Engineer: The target is inosine-5'-monophosphate dehydrogenase from Thermaceae, possibly just one domain of it: MQVKELMKPRPYTVRGDEPLIVAAERMLEHGLGGLPVVNETGQLIGLLEIDDLLPKPENVPFSTVQALRLFGEWVDPGSIEKIYAHYARIPVRQVMRTEVATVRPEDSLETALTRMLEGQQYRRVLVVDAQNHLLGTLTRSDFLRLFVQRGA

The starting minibinder is: MSREELAELFLELIRAMARALKSSPDVSEEIAEYIEERVEKAEEDADDPGLLFAYVIRLLFLARLINEEVFRDVVRLYEEYARRVREASR

In silico complex, binder last:
């Protein structure tokens, strides 16, 4: 079975110059754990995952290594809101992942699964053509559903 | 309050926040998987209260992203645990 037979085609995407909040809302609206980033011609330039949507502690003023000292003093929901609002305005390209797992639509599902499990064990692989245009996505859940169907 | 006691309290809070987040209908299967992975990571770091507090903060941001109702619930949990720390320090 080839990748193109299992992949989810025409995935939702975001541009690198869009603010992060736009990407986050799109991911939530469509229940997506990842959102591919494309340029103006639809070529893949990166990937956002849920973790990338959240400020890292070292990048926010009150989330320093001094968390033990600050725990009892930090209770203001307004401070969380202000910090997130600032973070959410940054462009997608500033936080997106540029090392992503890719495959071709003609590749075998075994090739795609191997690519997903290489190195850092990616949550998904992105399907691209020879000119790096984004065609589709495959997640671990897509493989699990296939396995359950065949094993039943 | 000892370092170990604080780490246990933060881990307990992380688990409670994760349950509150996953109860929201706006949390899809993929977002729920992310939340579960965060809890597992916190359990691996269970003796580091500074790192566990960073996980607490990230869950507050995730709650804010998801919706206002779950954010209020998660903040209420945070404030409840903060009160427990203050009372234990008397």
């Amino acid at each position: 079975m080839q990748v193109k037979e299992l992949m989810k085609p025409r995935p939702y995407t975001v541009r690198g110059d869009e603010p992060l909040i736009v990407a986050a809302e799109r991911m939530l609206e469509h229940g997506l754990g990842g959102l591919p980033v494309v340029n103006e011609t639809g070529q893949l330039i990166g990937l956002l995952e849920i973790d990338d949507l959240l400020p890292k502690p070292e990048n926010v003023p009150f989330s320093t290594v001094q968390a033990l000292r600050l725990f009892g003093e930090w209770v203001d929901p307004g401070s969380i809101e202000k910090i997130y609002a600032h973070y959410a305005r940054i462009p997608v390209r500033q936080v997106m992942r540029t090392e992503v797992a890719t495959v071709r639509p003609e590749d075998s599902l075994e090739t795609a699964l191997t690519r997903m499990l290489e190195g850092q064990q990616y949550r998904r692989v992105l399907v691209v053509d020879a000119q790096n245009h984004l065609l589709g996505t495959l997640t671990r859940s897509d493989f699990l559903r296939l396995f359950v169907q065949r094993g039943a | 309050m000892s370092r170990e006691e604080l780490a246990e309290l933060f881990l307990e809070l992380i688990r409670a926040m994760a349950r509150a987040l996953k109860s929201s209908p706006d949390v899809s299967e993929e977002i729920a998987e992310y939340i579960e992975e965060r809890v597992e990571k916190a359990e691996e770091d269970a003796d580091d209260p500074g790192l566990l507090f960073a996980y607490v903060i990230r869950l507050l941001f995730l709650a804010r992203l998801i919706n206002e109702e779950v954010f209020r619930d998660v903040v209420r949990l945070y404030e409840e645990y903060a009160r427990r720390v203050r009372e234990a320090s008397r």

Analyst: All structures and outcomes here are computed, from predictions assessed at the binding interface, rather than measured.

Engineer: What happens when the binder takes Pro49Lys, Phe71Met and Glu79Asp?

Analyst: The calculation disfavors them, so the start remains the working design. Pro49 rests against target Leu68, Phe71 against target Ile80, and Glu79 grazes target Val75 and Pro77. None of the replacements keeps a lasting contact, and losing that nonpolar cover may be the cost.

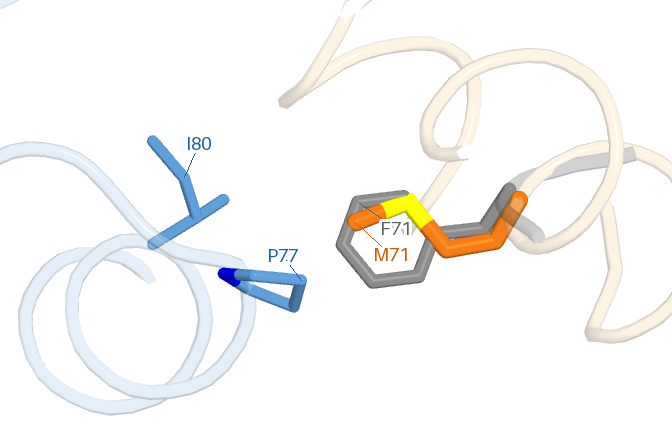
Binder Phe71Met near target Pro77 and Ile80, with the old side chain gray, the new one orange and the target's residues blue. Dashes in these pictures mark polar contacts in a single prediction; the text goes by what most predictions agree on, which may be fewer bonds.

Engineer: And Glu29Arg with Pro49Val?

Analyst: The modelled interaction is about unchanged, and neither is kept. Binder position 29 stays off the target with either charge, while Val49 trades target Leu68 for Thr64.

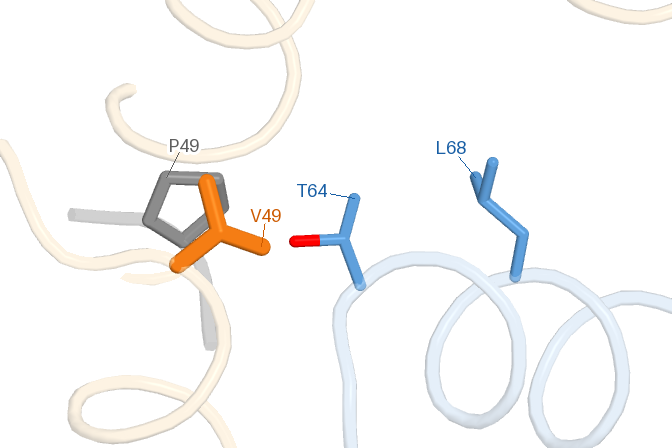
Pro49Val, with target Thr64 and Leu68.

Engineer: What about Asp26Arg and Leu65Trp?

Analyst: The modelled interaction gets stronger, and this becomes the working design. In a binder loop, Asp26 has no stable partner, whereas Arg26 forms a salt bridge with target Glu25 and lies against Leu28. On the binder's third helix, Leu65 meets target Leu53 and Tyr84. Tryptophan keeps those, extends to target Leu20, Ile21, Ala24, Tyr87 and Ala88, and hydrogen-bonds to the Leu53 backbone. Its broad ring seems suited to this hydrophobic pocket, though either mutation could supply the gain.

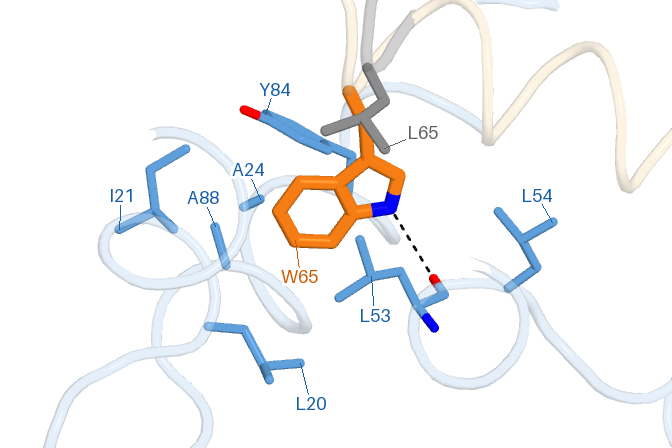
Leu65Trp among target Leu20, Ile21, Ala24, Leu53, Tyr84 and Ala88.

Engineer: How do Phe10Val and Val85Ile fare?

Analyst: They come out about level by the score, so the working design stands. Shrinking Phe10, on the binder's first helix, gives up target Ala67 and Phe71, while Ile85 shifts from target Phe71 to Trp74. The aromatic ring at position 10 looks dispensable here.

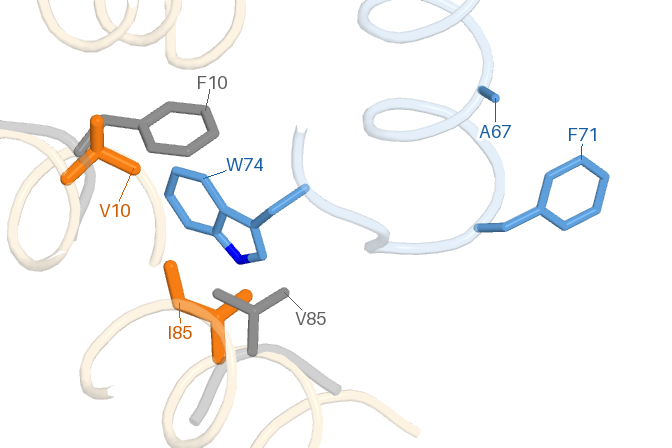
Val85Ile and Phe10Val, with target Ala67, Phe71 and Trp74.

Engineer: Suppose the binder gets Pro49Tyr, Ala54Phe and Ala82Leu.

Analyst: The calculation has no real preference, and they are dropped. Tyr49 leaves target Thr64 for Leu68 and Phe71, and Leu82 reaches target Trp74. Phe54 adds target Pro55, Lys56 and Phe62 to alanine's Pro57 and Val60. However, binder Tyr55 and Arg58 lose target Pro57, so the bulk may just redistribute contact.

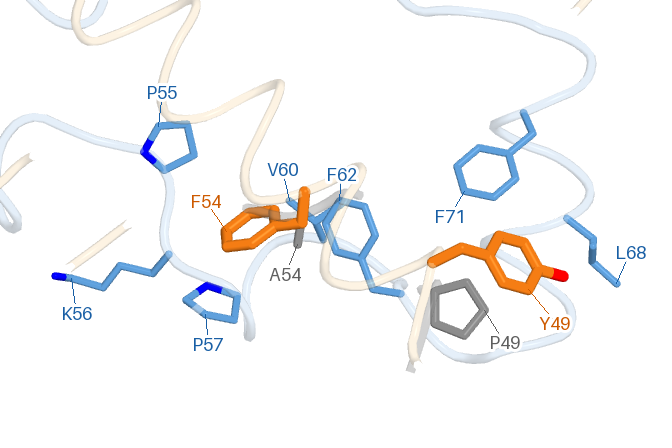
Ala54Phe and Pro49Tyr, with target Pro55, Pro57, Val60, Phe62, Leu68 and Phe71.

Engineer: What do Tyr81Leu and Val85Ile do?

Analyst: They are expected neither to help nor to hurt, and aren't kept. On the binder's fourth helix, Leu81 only skims target Phe71, which tyrosine misses, and Ile85 touches that ring just as valine does.

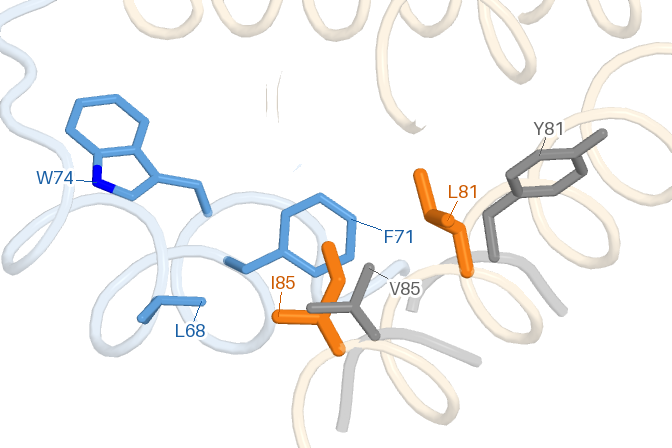
Val85Ile and Tyr81Leu near target Leu68, Phe71 and Trp74.

Engineer: How about Arg26Gln, Phe53Trp and Phe61Pro?

Analyst: That variant is less likely to bind, by the model, and is set aside. Neutral Gln26 loses the salt bridge to target Glu25. Trp53 moves from target Phe62 and Val75 to Ala67, Leu70 and Trp74. Pro61 still meets target Pro55 and Ile80 and swaps Ile83 for Tyr84, but proline lacks the backbone hydrogen a helix needs. The lost charge and a strained helix are both plausible causes.

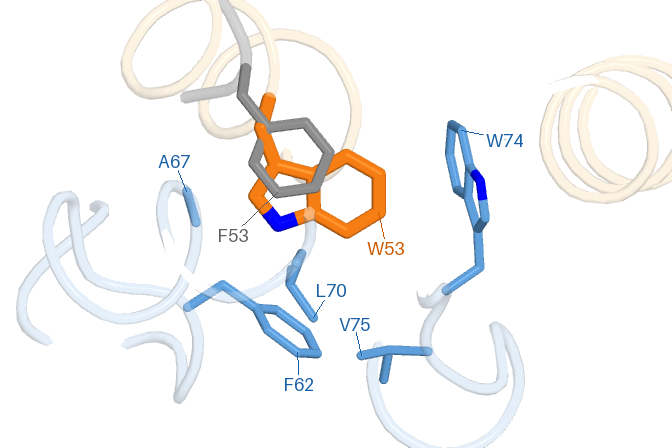
Phe53Trp, with target Phe62, Ala67, Leu70, Trp74 and Val75.

Engineer: And Arg3Lys, Phe10Trp and Val85Glu?

Analyst: Predicted binding holds about steady, so the working design stays. Lys3 loses arginine's faint touch on target Thr64. Trp10 leaves target Ala67 and Phe71 for Trp74, and Glu85 leaves target Phe71 to hydrogen-bond with that same tryptophan. This patch apparently accepts quite different chemistry.

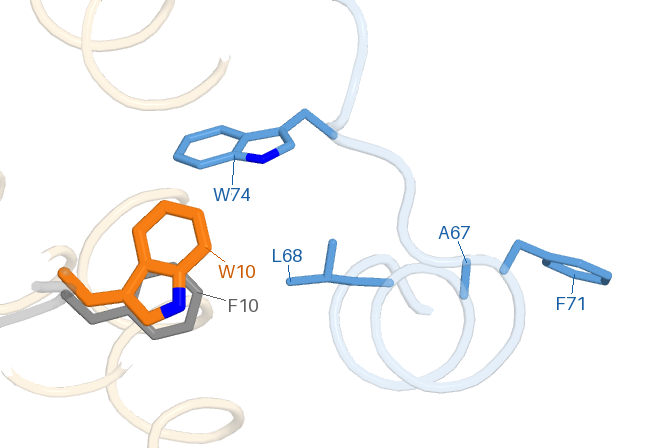
Phe10Trp near target Ala67, Leu68, Phe71 and Trp74.

Engineer: What comes of Tyr34Phe, Ala54Ile and Trp65Phe?

Analyst: The set is neither favored nor disfavored, and isn't adopted. Phe34 loses tyrosine's hydrogen bond to target Asp51 and its contact with Arg123, but still covers Ile50, Asp51 and Leu54. Ile54 exchanges target Val60 for Thr64. Phe65 retains target Ile21, Ala24, Leu53 and Tyr84, without the backbone hydrogen bond or the deeper reach. A smaller aromatic may suffice there, unless the other mutations offset a loss.

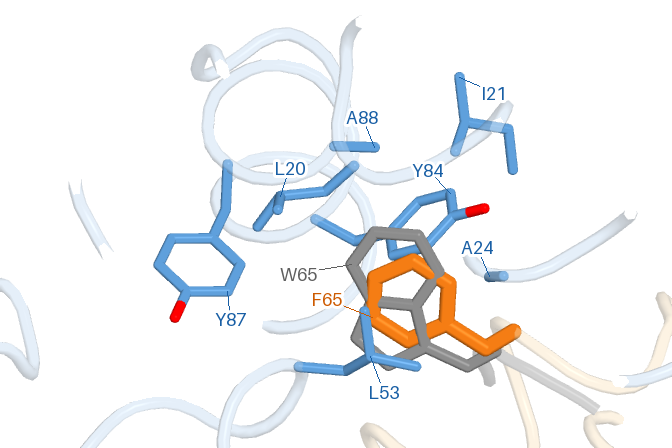
Trp65Phe among target Leu20, Ile21, Ala24, Leu53, Tyr84, Tyr87 and Ala88.

Engineer: What if we take Arg26Tyr with Trp65Leu?

Analyst: The pair is expected to hurt, so Arg26 and Trp65 stay. Tyr26 holds neither target Glu25 nor Leu28, and Leu65 reaches only target Ala24, Leu53 and Tyr84. This suggests that the salt bridge, the filled pocket or both matter, without separating them.

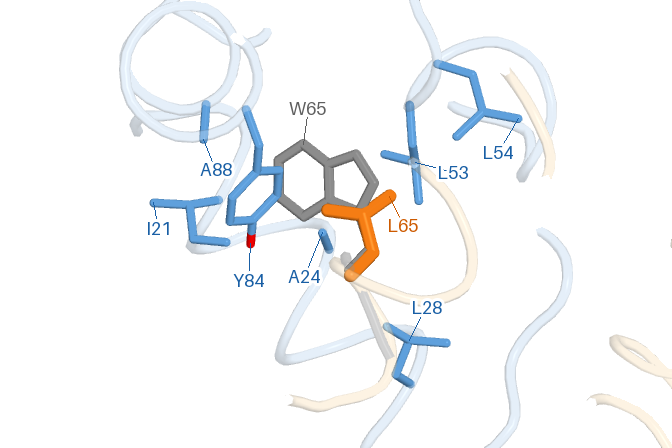
Trp65Leu, with target Ile21, Ala24, Leu53, Tyr84 and Ala88.

Engineer: Where do Ala54Trp and Val85Met leave things?

Analyst: About where they are, by the score, and neither carries forward. Trp54 adds target Pro55 and Met85 adds target Gly72, but binder Tyr55 and Arg58 again lose target Pro57. As with phenylalanine, a large ring at 54 seems to gain contact at its neighbors' expense.

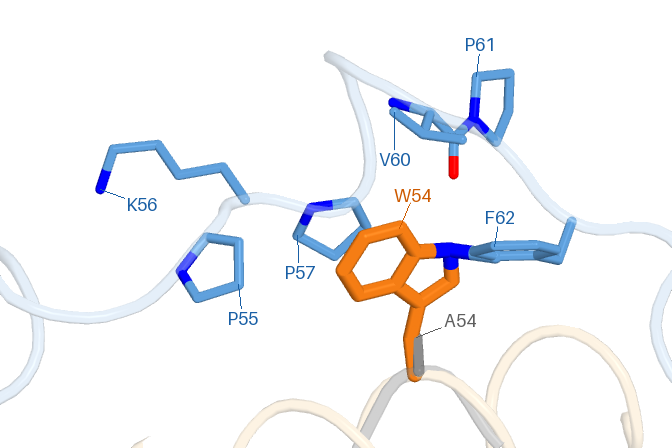
Ala54Trp beside target Pro55, Lys56, Pro57, Val60 and Phe62.

Engineer: What about Glu30Asn and Glu37Pro?

Analyst: The modelled interaction gets weaker, and both glutamates stay. On the binder's second helix, Glu30 forms a salt bridge with target Arg124 and hydrogen-bonds to the Gly33 backbone, while Glu37 pairs with target Arg123 and Arg140. Asn30 manages only a hydrogen bond to the target's Gly31 backbone, and Pro37 has no lasting partner. This basic patch probably wants acids, though proline may also distort the helix.

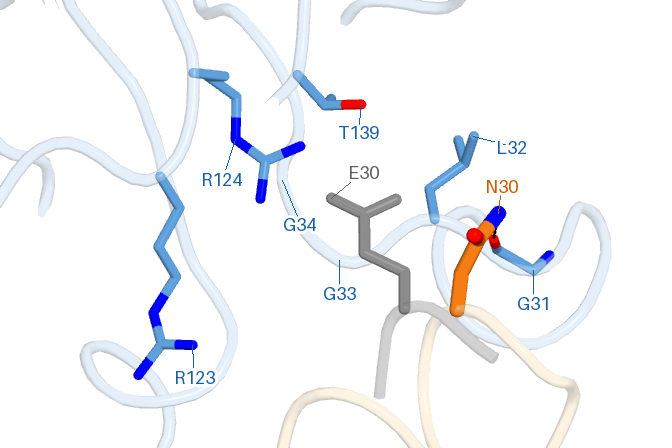
Glu30Asn near target Gly31, Gly33, Arg123 and Arg124.

Engineer: And Glu33Trp, Arg58Phe and Tyr78Ile?

Analyst: They are inferior by the score, and are discarded. Trp33 exchanges a hydrogen bond with target Ser141 for contact with Leu144. Phe58 still lies along target Leu54 and Pro57, but cannot make arginine's salt bridge to Asp51 or its hydrogen bond to the Pro55 backbone. Ile78 gives up a hydrogen bond to the target's Val75 backbone and meets Phe71 and Trp74. Each replaces a polar interaction with nonpolar contact, and the blame may be shared.

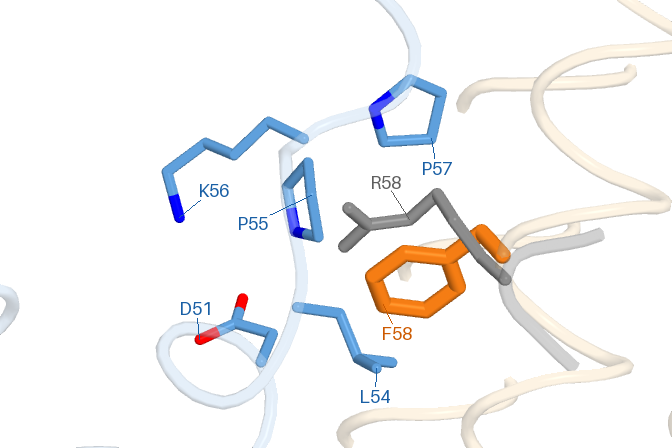
Arg58Phe, with target Asp51, Leu54, Pro55 and Pro57.

Engineer: How does the model treat Gly50Ile with Ala82Leu?

Analyst: Binding looks about as likely as before, so neither is retained. Like glycine, Ile50 merely brushes the target around Ser63 and Ala67. Leu82 again reaches target Trp74, with no evident benefit.

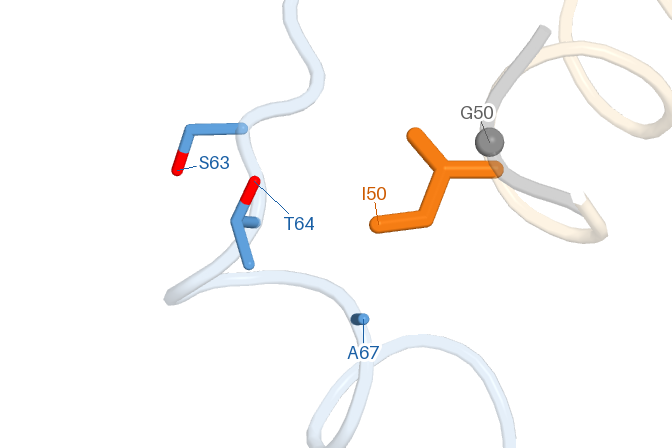
Gly50Ile near target Ser63, Thr64 and Ala67.

Engineer: What follows from Tyr55Pro, Leu62Tyr and Arg86Tyr?

Analyst: The calculation is largely indifferent, and the working design stands. Pro55 loses target Pro57, and Tyr86 loses a glancing contact with target Gly72. Tyr62 keeps target Leu54, adds Ile50 and hydrogen-bonds to Asp51, while binder Tyr34 loses its own bond to that aspartate. One donor seems simply to replace another.

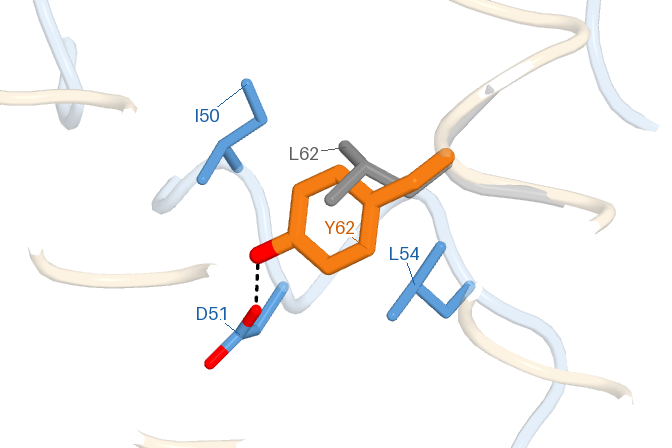
Leu62Tyr, with target Ile50, Asp51 and Leu54.

Engineer: And Asp48His with Phe53Val?

Analyst: The modelled interaction hardly changes, and they aren't kept. His48 drops a marginal contact with target Thr64, and Val53 loses phenylalanine's hold on target Phe62 and Val75. Binder Arg58 gains hydrogen bonds to the target's Asp51 and Leu54 backbone, which might compensate.

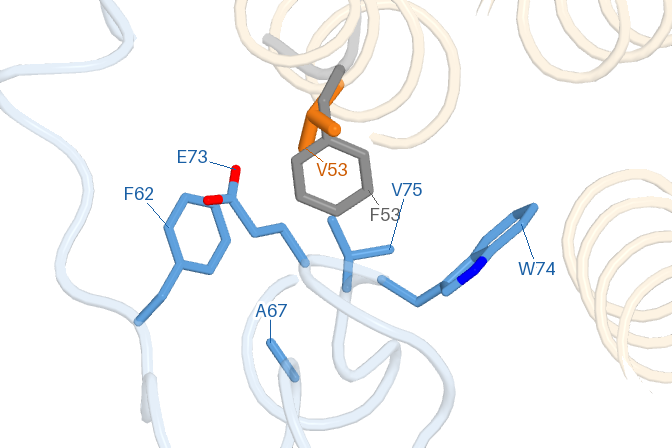
Phe53Val near target Phe62, Ala67, Trp74 and Val75.

Engineer: What about Tyr34Phe, Phe61Val and Ala82Lys?

Analyst: The calculation favors them, and they join the working design. Phe34 again covers target Ile50, Asp51 and Leu54 without the hydrogen bond. Val61 keeps target Pro55, Ile80 and Ile83 and adds Leu54. Lys82 rests against target Trp74, where alanine only grazes Phe71. The smaller Val61 may let the helix settle, since binder Ile57 now reaches target Ile80, but no variant isolates any of these mutations.

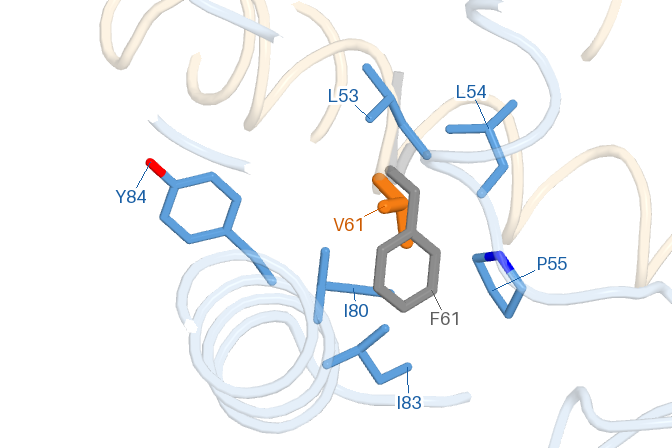
Phe61Val among target Leu54, Pro55, Ile80 and Ile83.

Engineer: Which design comes out best overall?

Analyst: This one, carrying Asp26Arg, Tyr34Phe, Phe61Val, Leu65Trp and Ala82Lys. It has a confidently modelled interface and is predicted to bind better than the start: MSREELAELFLELIRAMARALKSSPRVSEEIAEFIEERVEKAEEDADDPGLLFAYVIRLLVLARWINEEVFRDVVRLYEEYKRRVREASR

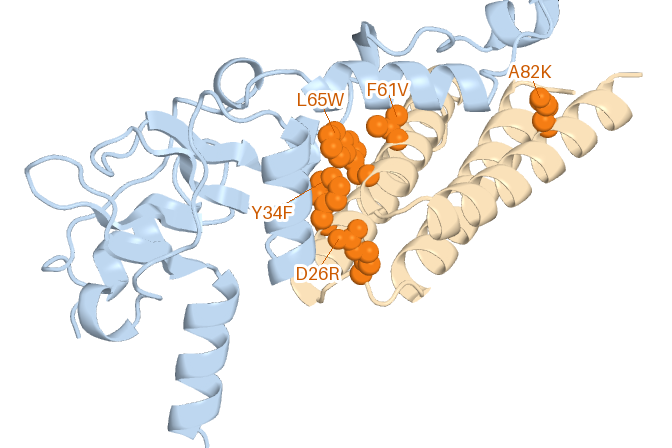
The final complex, with the target pale blue, the binder pale orange and side chains that differ from the start as orange spheres.

Engineer: So what does this target want from a binder?

Analyst: The predictions favor a hydrophobic center flanked by matched charges, though the mutations come in groups, so individual roles are inferred. The center has a large aromatic at binder position 65, in the pocket around target Ile21, Leu53 and Tyr84. Beside it are a compact nonpolar residue at 61 and aromatics at 34 and 71, covering target Ile50, Leu54 and Ile80. Around these, the model prefers binder arginines at 26 and 58 facing target Glu25 and Asp51, and glutamates at 30 and 37 facing target Arg124 and Arg123.

Binder positions 10, 54 and 85 tolerate varied side chains, and extra bulk there brings no predicted gain. The changes to avoid, by the model, are removing those charged partners, shrinking 65 to leucine, and putting proline at 37 or 61.